Mutations in a nanobody modelled against a Hymenobacter BLUF domain-containing protein

Target, a BLUF domain-containing protein from Hymenobacter: MHHLIYLSQATRPLSAKALTCLLDQARLANERQHLTGALVYGDRRFIQLLEGEPAVLEQAYARIIRDPRHQHLSRVADYPITTRQFADWPLAFQALSPAQFTHLAGYLAPTKSKQHFPGYGSVASLFVEAMRALVQPPTGFTT

Starting nanobody (VHH): QVQLQESGGGLVQPGGSLRLSCAASGTISRLLLSGWYRQAPGKERELVASILGSGGARYAESVEGRFTISRDNVKNTLYLQMNSLKPEDTAMYYCRDEISDSWGQGTQVTVSS

Predicted structure:
């Protein structure tokens, strides 16, 4: 089972309705394929993490790269995992302010120590922790 | 709603040290992704250091090796230990909770002879 992380840019600003439609379609596809993960959107950019079997992830990525709602995809990480980090969500979602997005994306920014090789997961674990903290679980806290 | 209050700023000579504190109040999940930013006159706010709930920390290149971010989970307080201070570290320093998108009011650090 792998984590697949990519960045992309929305081809145009997405309305709330368009974004809901995108999420509904993605969640349904992920449920059918036993994929889980998270998506954030801010400043016309996406970061997505998907988790599942490598062959299924490659099929999903091939469809995602052809989606006209975004462009300039960059596959920034692909590594083995033992335990799902977003198991309860076909796709968790959070809209981020520009500052929140920049902060989260900073965990993926290249440094000399951040080259993505198999087995170098320490930077990826910080990114996953940050993403989980920003993407609230689908529990109903209304107080 | 998270409220943040910084303290510990002041005037210090080059090569000196200061420790900034940020007391957080509010919801239980605060400070799980938090950090320190600074803004020098005429410049934009920039990230100085951040820390995760696990203790994992990240630093701006300009301060790495000189500054240490830490958190006290019992006191719900974020710290920035600043050593080997330089005139270019002169700025208003702000603490931030990324999850609530909340800022403190800032504390001034001035490094001059």
């Amino acid at each position: 089972m792998h984590h697949l992380i990519y960045l992309s840019q929305a081809t145009r600003p997405l309305s709330a309705k368009a974004l809901t439609c995108l999420l509904d379609q993605a969640r349904l596809a992920n449920e059918r394929q036993h994929l889980t993960g998270a998506l954030v959107y801010g400043d016309r950019r996406f970061i997505q993490l998907l988790e599942g079997e490598p062959a299924v992830l490659e099929q999903a990525y091939a469809r995602i790269i052809r989606d006209p709602r975004h462009q300039h995809l960059s596959r920034v990480a692909d590594y083995p995992i033992t335990t799902r980090q977003f198991a309860d969500w076909p796709l968790a979602f959070q809209a981020l302010s520009p500052a929140q997005f920049t902060h989260l994306a900073g965990y993926l920014a290249p440094t000399k120590s951040k080259q993505h090789f198999p087995g170098y997961g320490s930077v990826a674990s910080l990114f996953v922790e940050a993403m989980r903290a920003l993407v609230q679980p689908p529990t109903g806290f209304t107080t | 709603q998270v409220q943040l209050q910084e303290s510990g700023g002041g005037l210090v000579q080059p090569g000196g040290s200061l420790r900034l504190s940020c007391a957080a109040s509010g919801t239980i999940s605060r400070l799980l992704l938090s950090g320190w930013y600074r803004q020098a006159p005429g410049k934009e706010r920039e990230l100085v250091a951040s820390i995760l709930g696990s203790g994992g920390a990240r630093y701006a290149e300009s301060v790495e090796g000189r500054f240490t971010i830490s958190r006290d989970n019992v006191k719900n307080t974020l710290y920035l230990q600043m050593n080997s201070l330089k005139p270019e570290d002169t700025a208003m320093y702000y603490c931030r909770d990324e999850i609530s998108d909340s800022w403190g009011q800032g504390t001034q650090v001035t490094v001059s002879s």

The site lay mainly on two helical stretches of the target, one bearing Gln100, His103, Gly106 and Tyr107, the other Leu126, Glu129, Ala130, Ala133 and Leu134, with a strand spanning Ser113 to His116. Structures and effects on binding were all assessed by computation rather than measured. Residues were numbered sequentially along each chain, not by an antibody scheme. Every mutation was made in the incumbent, the best nanobody up to that point.

1. R58M replaced a CDR2 arginine that hydrogen-bonded to the backbone of target His103 and Gly106 and lay against Gly106 and Tyr107. The mutant was predicted to bind far more weakly and was dropped. It could not be placed reliably on the target. Methionine cannot donate side-chain hydrogen bonds, and the starting interface may have depended on them.

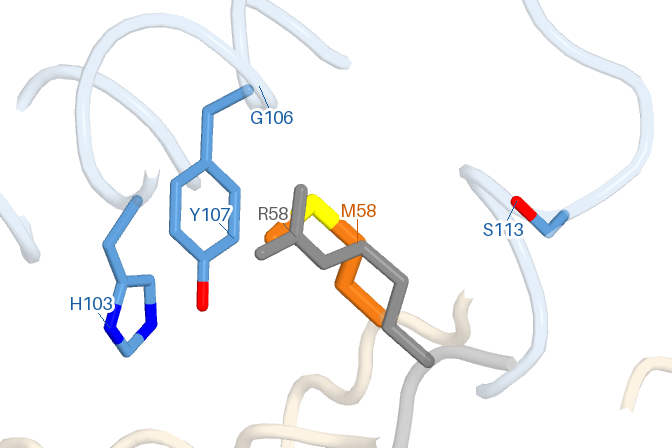
R58M near target His103, Gly106, Tyr107 and Ser113, with the old side chain in gray, the new one in orange and target residues in blue. These views use one predicted model apiece and draw its polar contacts as dashes; only those that persist from model to model count as bonds in the text.

2. R58Y changed the same arginine, while R96W replaced a CDR3 arginine that only grazed target Ser97, Ala99 and Gln100. This mutant was expected to be a much weaker binder, and the starting design stayed. No dependable complex emerged, and the effects of the two aromatic residues could not be separated.

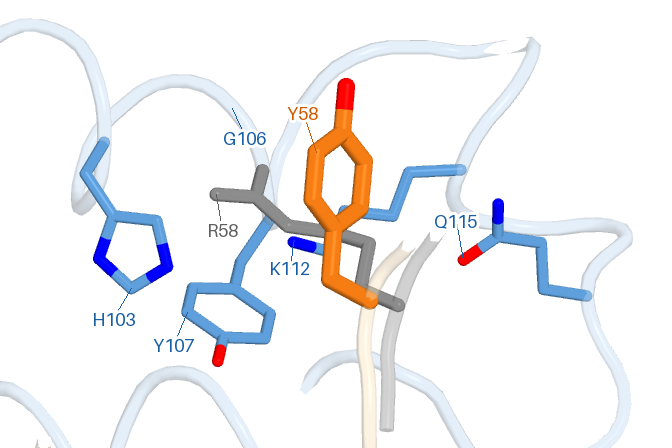
R58Y with target His103, Gly106, Tyr107, Lys112 and Gln115.

3. I28T and L33F were combined in CDR1, where Ile28 had no lasting target contact and Leu33 touched target His103, Ala130 and Leu134. Predicted to bind more tightly, the mutant became the incumbent. Phe33 kept those contacts and added target Tyr107 and Ala133, while Thr28 stayed out of the interface. Binder Ser50 gained a hydrogen bond to target His103, and binder Arg58 lost its bond to that residue's backbone. The ring plausibly filled the largely hydrophobic patch better, although this pair did not isolate its effect.

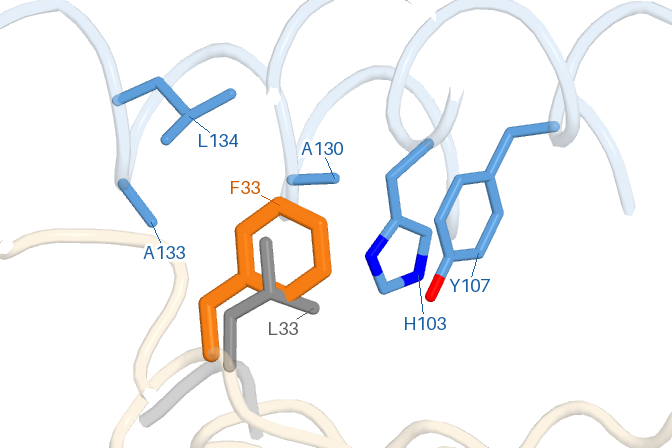
L33F with target His103, Tyr107, Ala130, Ala133 and Leu134.

4. F33L removed that ring, and R58L replaced the arginine, which still touched target Gly106 and Tyr107 and bonded to the Gly106 backbone. The mutant was predicted to bind much more weakly and was discarded. Leu33 no longer reached target Ala133, and Leu58 retained only Tyr107. Either loss, or both, could have mattered.

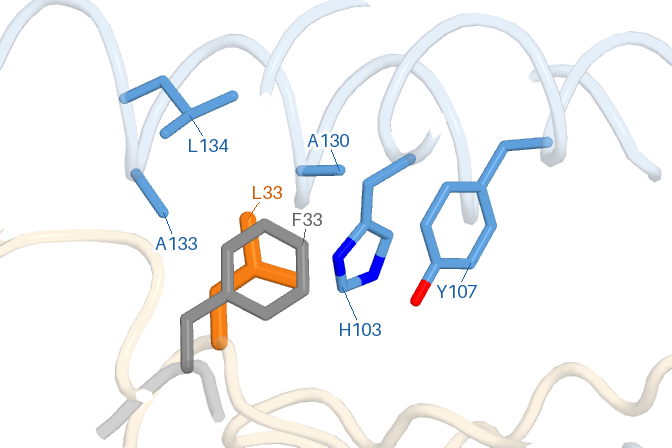
F33L with target His103, Tyr107, Ala130, Ala133 and Leu134.

5. E98K and I99F altered CDR3. Glu98 had hydrogen-bonded to target His103 and, through its own backbone, to Gln100, while Ile99 rested on target Ala133. The pair was expected to give a far weaker binder and was not kept. The binding geometry became uncertain. Charge reversal beside the histidine and crowding by the phenyl ring were both possible causes.

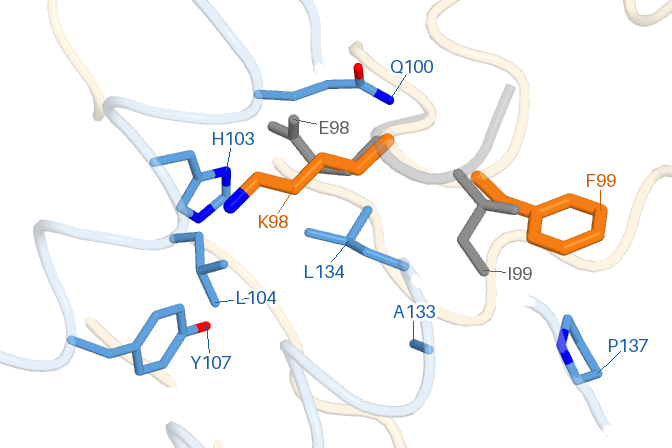
E98K and I99F overlaid on the incumbent's pose, with target residues including Gln100, His103, Ala133 and Leu134.

6. L52M replaced a CDR2 leucine seated among target Tyr107, Leu126, Glu129 and Ala130. Leucine was retained, as the mutant was predicted to bind more weakly. Met52 lost Tyr107 but kept the other contacts, suggesting that a branched side chain spanned this surface better than a flexible, linear one.

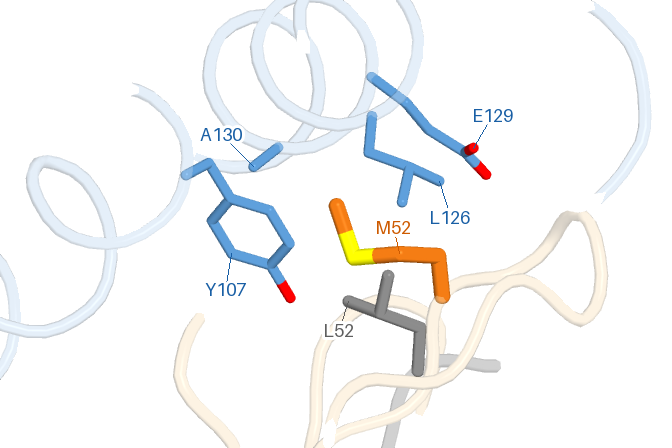
L52M with target Tyr107, Leu126, Glu129 and Ala130.

7. A57T enlarged a CDR2 alanine that made no persistent target contact. The mutant was expected to be a stronger binder and took over as the incumbent. Thr57 only brushed target Gln115 and Leu126. However, binder Arg58 regained its bond to the target His103 backbone and reached Gln115, and binder Glu64 met target Lys114. Threonine favors extended backbones and may have helped to align this segment with the target strand.

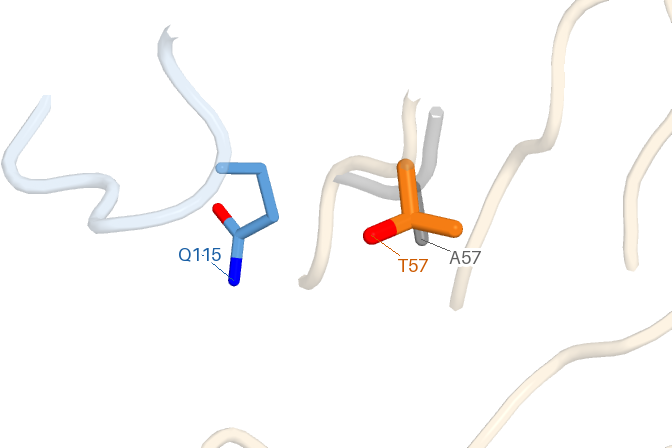
A57T beside target Gln115.

8. T57V exchanged the hydroxyl of that threonine, in marginal contact with target Gln115 and Leu126, for a methyl group. The mutant was predicted to bind about as tightly, and Thr57 stayed. Val57 held no consistent contact, and binder Glu64 parted from target Lys114. The small, branched shape therefore seemed to matter more than the hydroxyl.

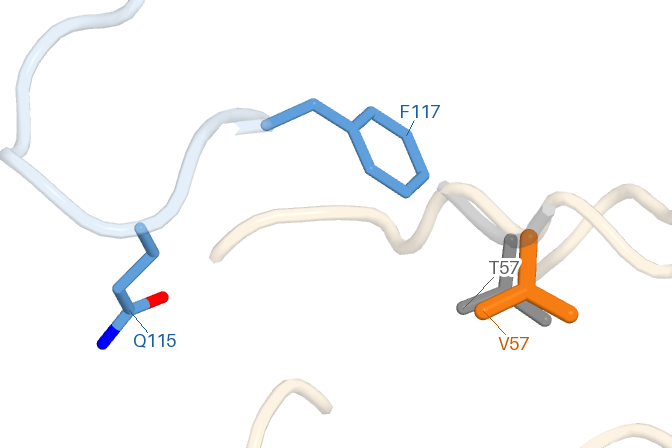
T57V with target Gln115 and Phe117.

9. S34A trimmed a CDR1 serine with no stable contact to the target. Predicted binding was essentially unchanged, and the incumbent stood. Ala34 also lay outside the interface, and a contact between binder Leu32 and target Pro138 disappeared at little apparent cost.

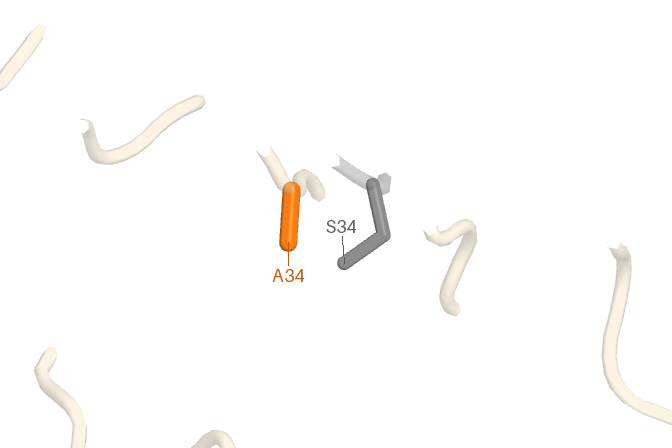
S34A, with no target residue close enough to be drawn.

10. T57Y put an aromatic ring where threonine had skimmed target Gln115 and Leu126. Expected to be a far weaker binder, this mutant was rejected. Its position on the target was poorly defined. Alanine, threonine and valine had all been accommodated, so tyrosine was probably too large for the space beside the strand.

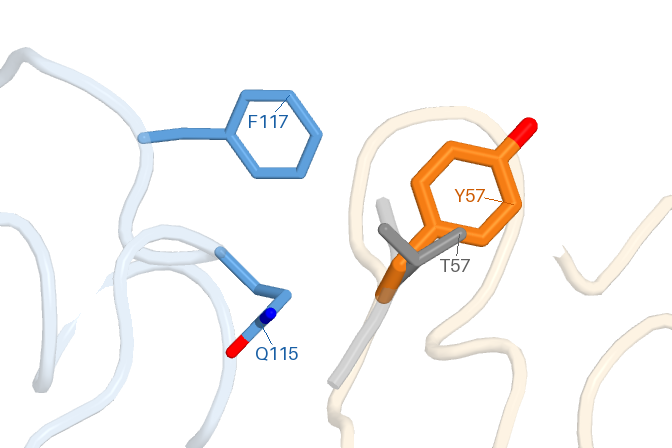
T57Y overlaid on the incumbent's pose, with target Gln115 and Phe117.

11. D101N neutralized a CDR3 aspartate that hydrogen-bonded to target Ser97 and leaned on Gln100. The mutant was predicted to bind about equally well and was not adopted. Asn101 preserved both contacts, suggesting that the charge was dispensable. The nanobody nevertheless shifted: its Arg58 lost the bond to the target Gly106 backbone and the contact with Gln115, and its Glu64 left target Lys114.

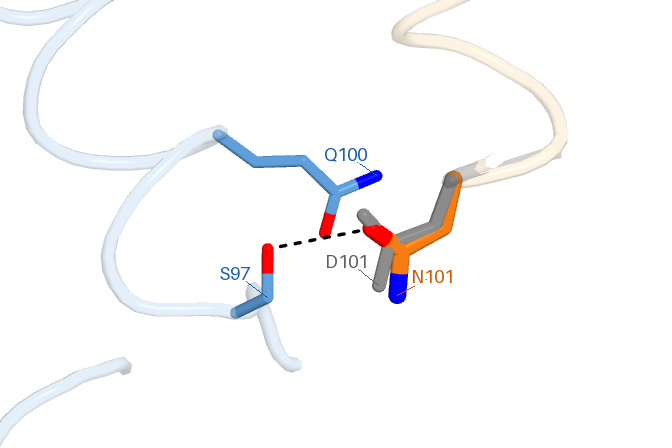
D101N with target Ser97 and Gln100.

12. S54R replaced a CDR2 serine that hydrogen-bonded to target Glu129 through both backbone and side chain. The mutant was predicted to bind far more weakly, so serine remained. No trustworthy arrangement of the complex was found. Although arginine complements glutamate in charge, its long side chain probably could not reproduce serine's close-range bonding.

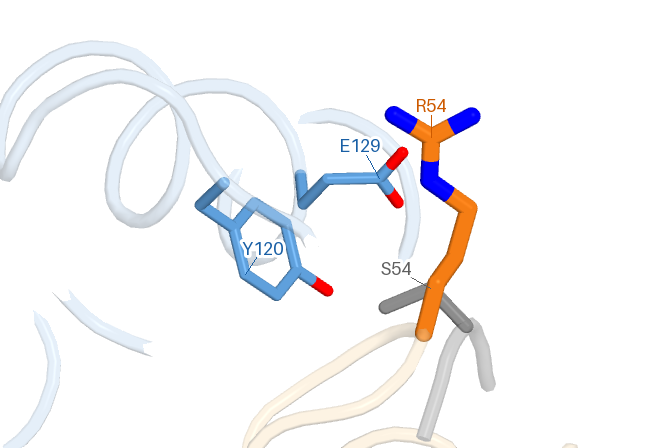
S54R with target Tyr120 and Glu129.

13. S54N changed the same partner of target Glu129, together with G55F at a glycine with no regular target contact. The result was expected to be a much weaker binder and was set aside. Its contacts could not be assigned with confidence. Losing the serine hydroxyl, the glycine's backbone freedom or both may have disturbed the loop.

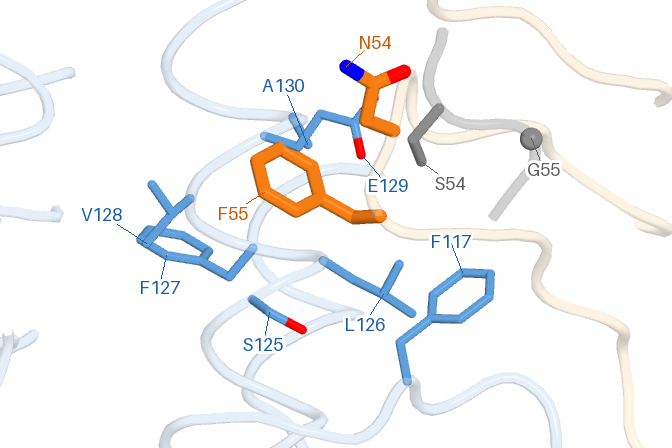
S54N and G55F overlaid on the incumbent's pose, with target Phe117 and Ser125 through Ala130.

14. R58M was made in the incumbent carrying I28T, L33F and A57T, where Arg58 bonded to the backbone of target His103 and Gly106 and touched Gly106, Tyr107 and Gln115. The mutant was predicted to bind more tightly and became the new incumbent. Met58 lay against target Gly106, Tyr107, Ser113 and Gln115, and binder Ser50 gained packing against Tyr107. The contrast with mutant 1 suggested that the intervening mutations had secured the interface enough for methionine's packing to outweigh the lost hydrogen bonds.

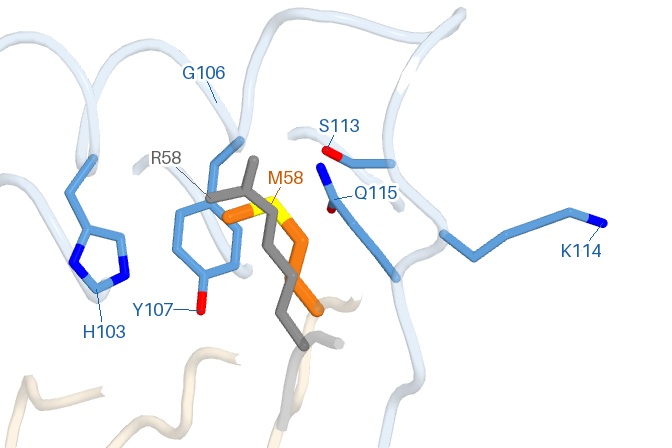
R58M with target His103, Gly106, Tyr107 and Ser113 through Gln115.

15. F33Y added a hydroxyl to the ring that now touched target His103, Leu104, Tyr107, Ala130, Ala133 and Leu134. A weaker binder was expected, and Phe33 was kept. Tyr33 lost target Leu104, and binder Ser50 no longer packed against target Tyr107. The polar hydroxyl was probably ill suited to this mostly nonpolar pocket.

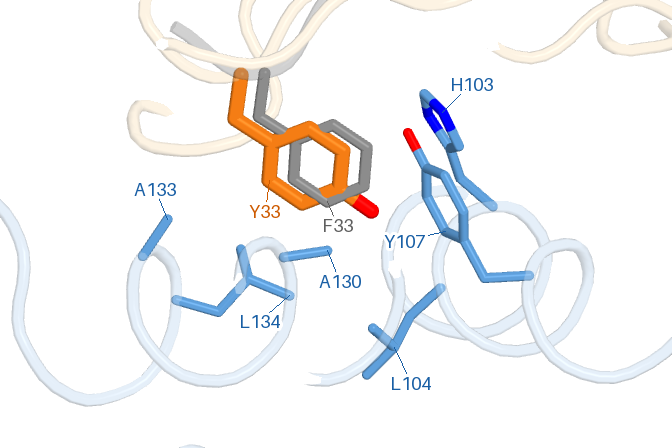
F33Y with target His103, Leu104, Tyr107, Ala130, Ala133 and Leu134.

16. S50L replaced a CDR2 serine that nestled against target His103 and Tyr107 and hydrogen-bonded to both. The mutant was predicted to bind much more weakly and was not carried forward. It yielded no reliable binding mode. The leucine side chain could form neither bond and may also have crowded the two rings.

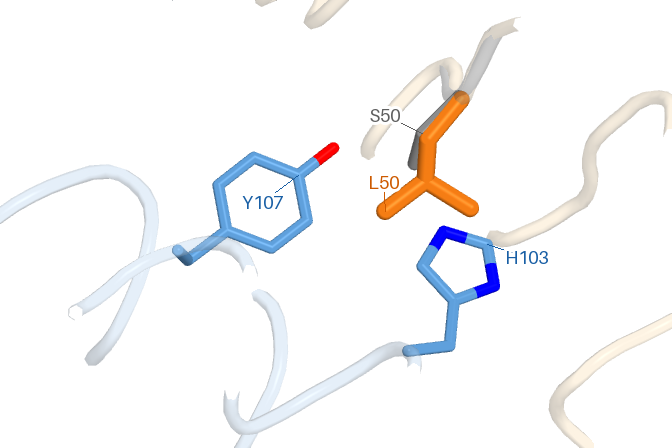
S50L overlaid on the incumbent's pose, with target His103 and Tyr107.

17. F33M substituted a flexible chain for the ring lodged among target His103, Leu104, Tyr107, Ala130, Ala133 and Leu134. This mutant was expected to be a weaker binder, leaving the incumbent in place. Met33 missed target Tyr107 and Ala133, and binder Ser50 lost its packing against Tyr107, although binder Ile99 reached target Leu134. Hydrophobicity alone apparently did not replace the breadth of the ring.

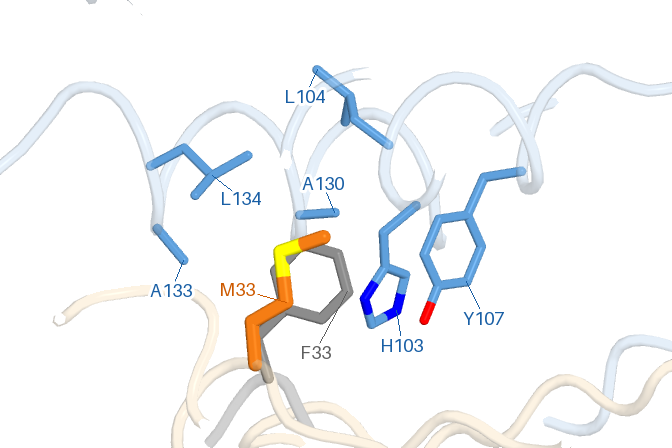
F33M with target His103, Leu104, Tyr107, Ala130, Ala133 and Leu134.

The best design overall was mutant 14, which carried I28T, L33F, A57T and R58M. It was predicted to bind far more tightly than the starting nanobody, and its interface was modelled with confidence.

Final nanobody: QVQLQESGGGLVQPGGSLRLSCAASGTTSRLLFSGWYRQAPGKERELVASILGSGGTMYAESVEGRFTISRDNVKNTLYLQMNSLKPEDTAMYYCRDEISDSWGQGTQVTVSS

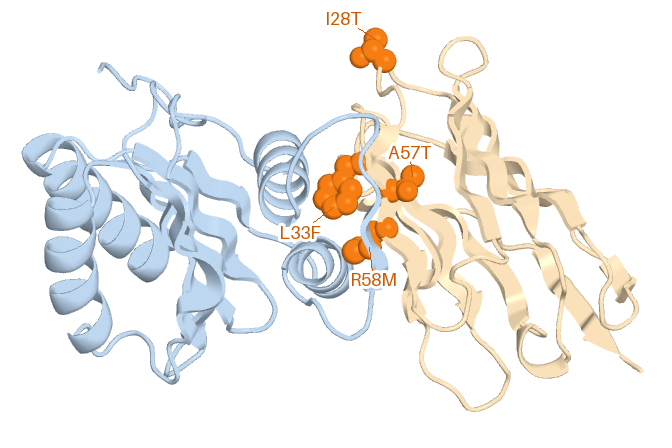
The final complex, with the target in pale blue, the binder in pale orange and side chains that differ from the start as orange spheres.

Taken together, the predictions favored a hydrophobic center flanked by short polar side chains. At binder position 33, phenylalanine bridged both target helices and was preferred to tyrosine or methionine, and at position 52 leucine was preferred to methionine. Serine suited position 50, bonding to target His103 and Tyr107, and position 54, where it joined the binder Gly53 backbone in holding target Glu129. Binder Tyr37, Leu47 and Glu98 also surrounded target His103, though none was tested alone. Position 101 accepted aspartate or asparagine opposite target Ser97.

Along the target strand, the predictions favored a small, branched residue at binder position 57, either threonine or valine. In the final model, binder Thr57 and Tyr59 paired backbone to backbone with target His116 and Lys114, respectively, and binder Glu64 contacted both. Methionine was favored over arginine at position 58 only with the other retained mutations present. The predictions argued against bulky replacements at positions 50, 54 and 57, and against the pairs R58Y with R96W, F33L with R58L, S54N with G55F, and E98K with I99F.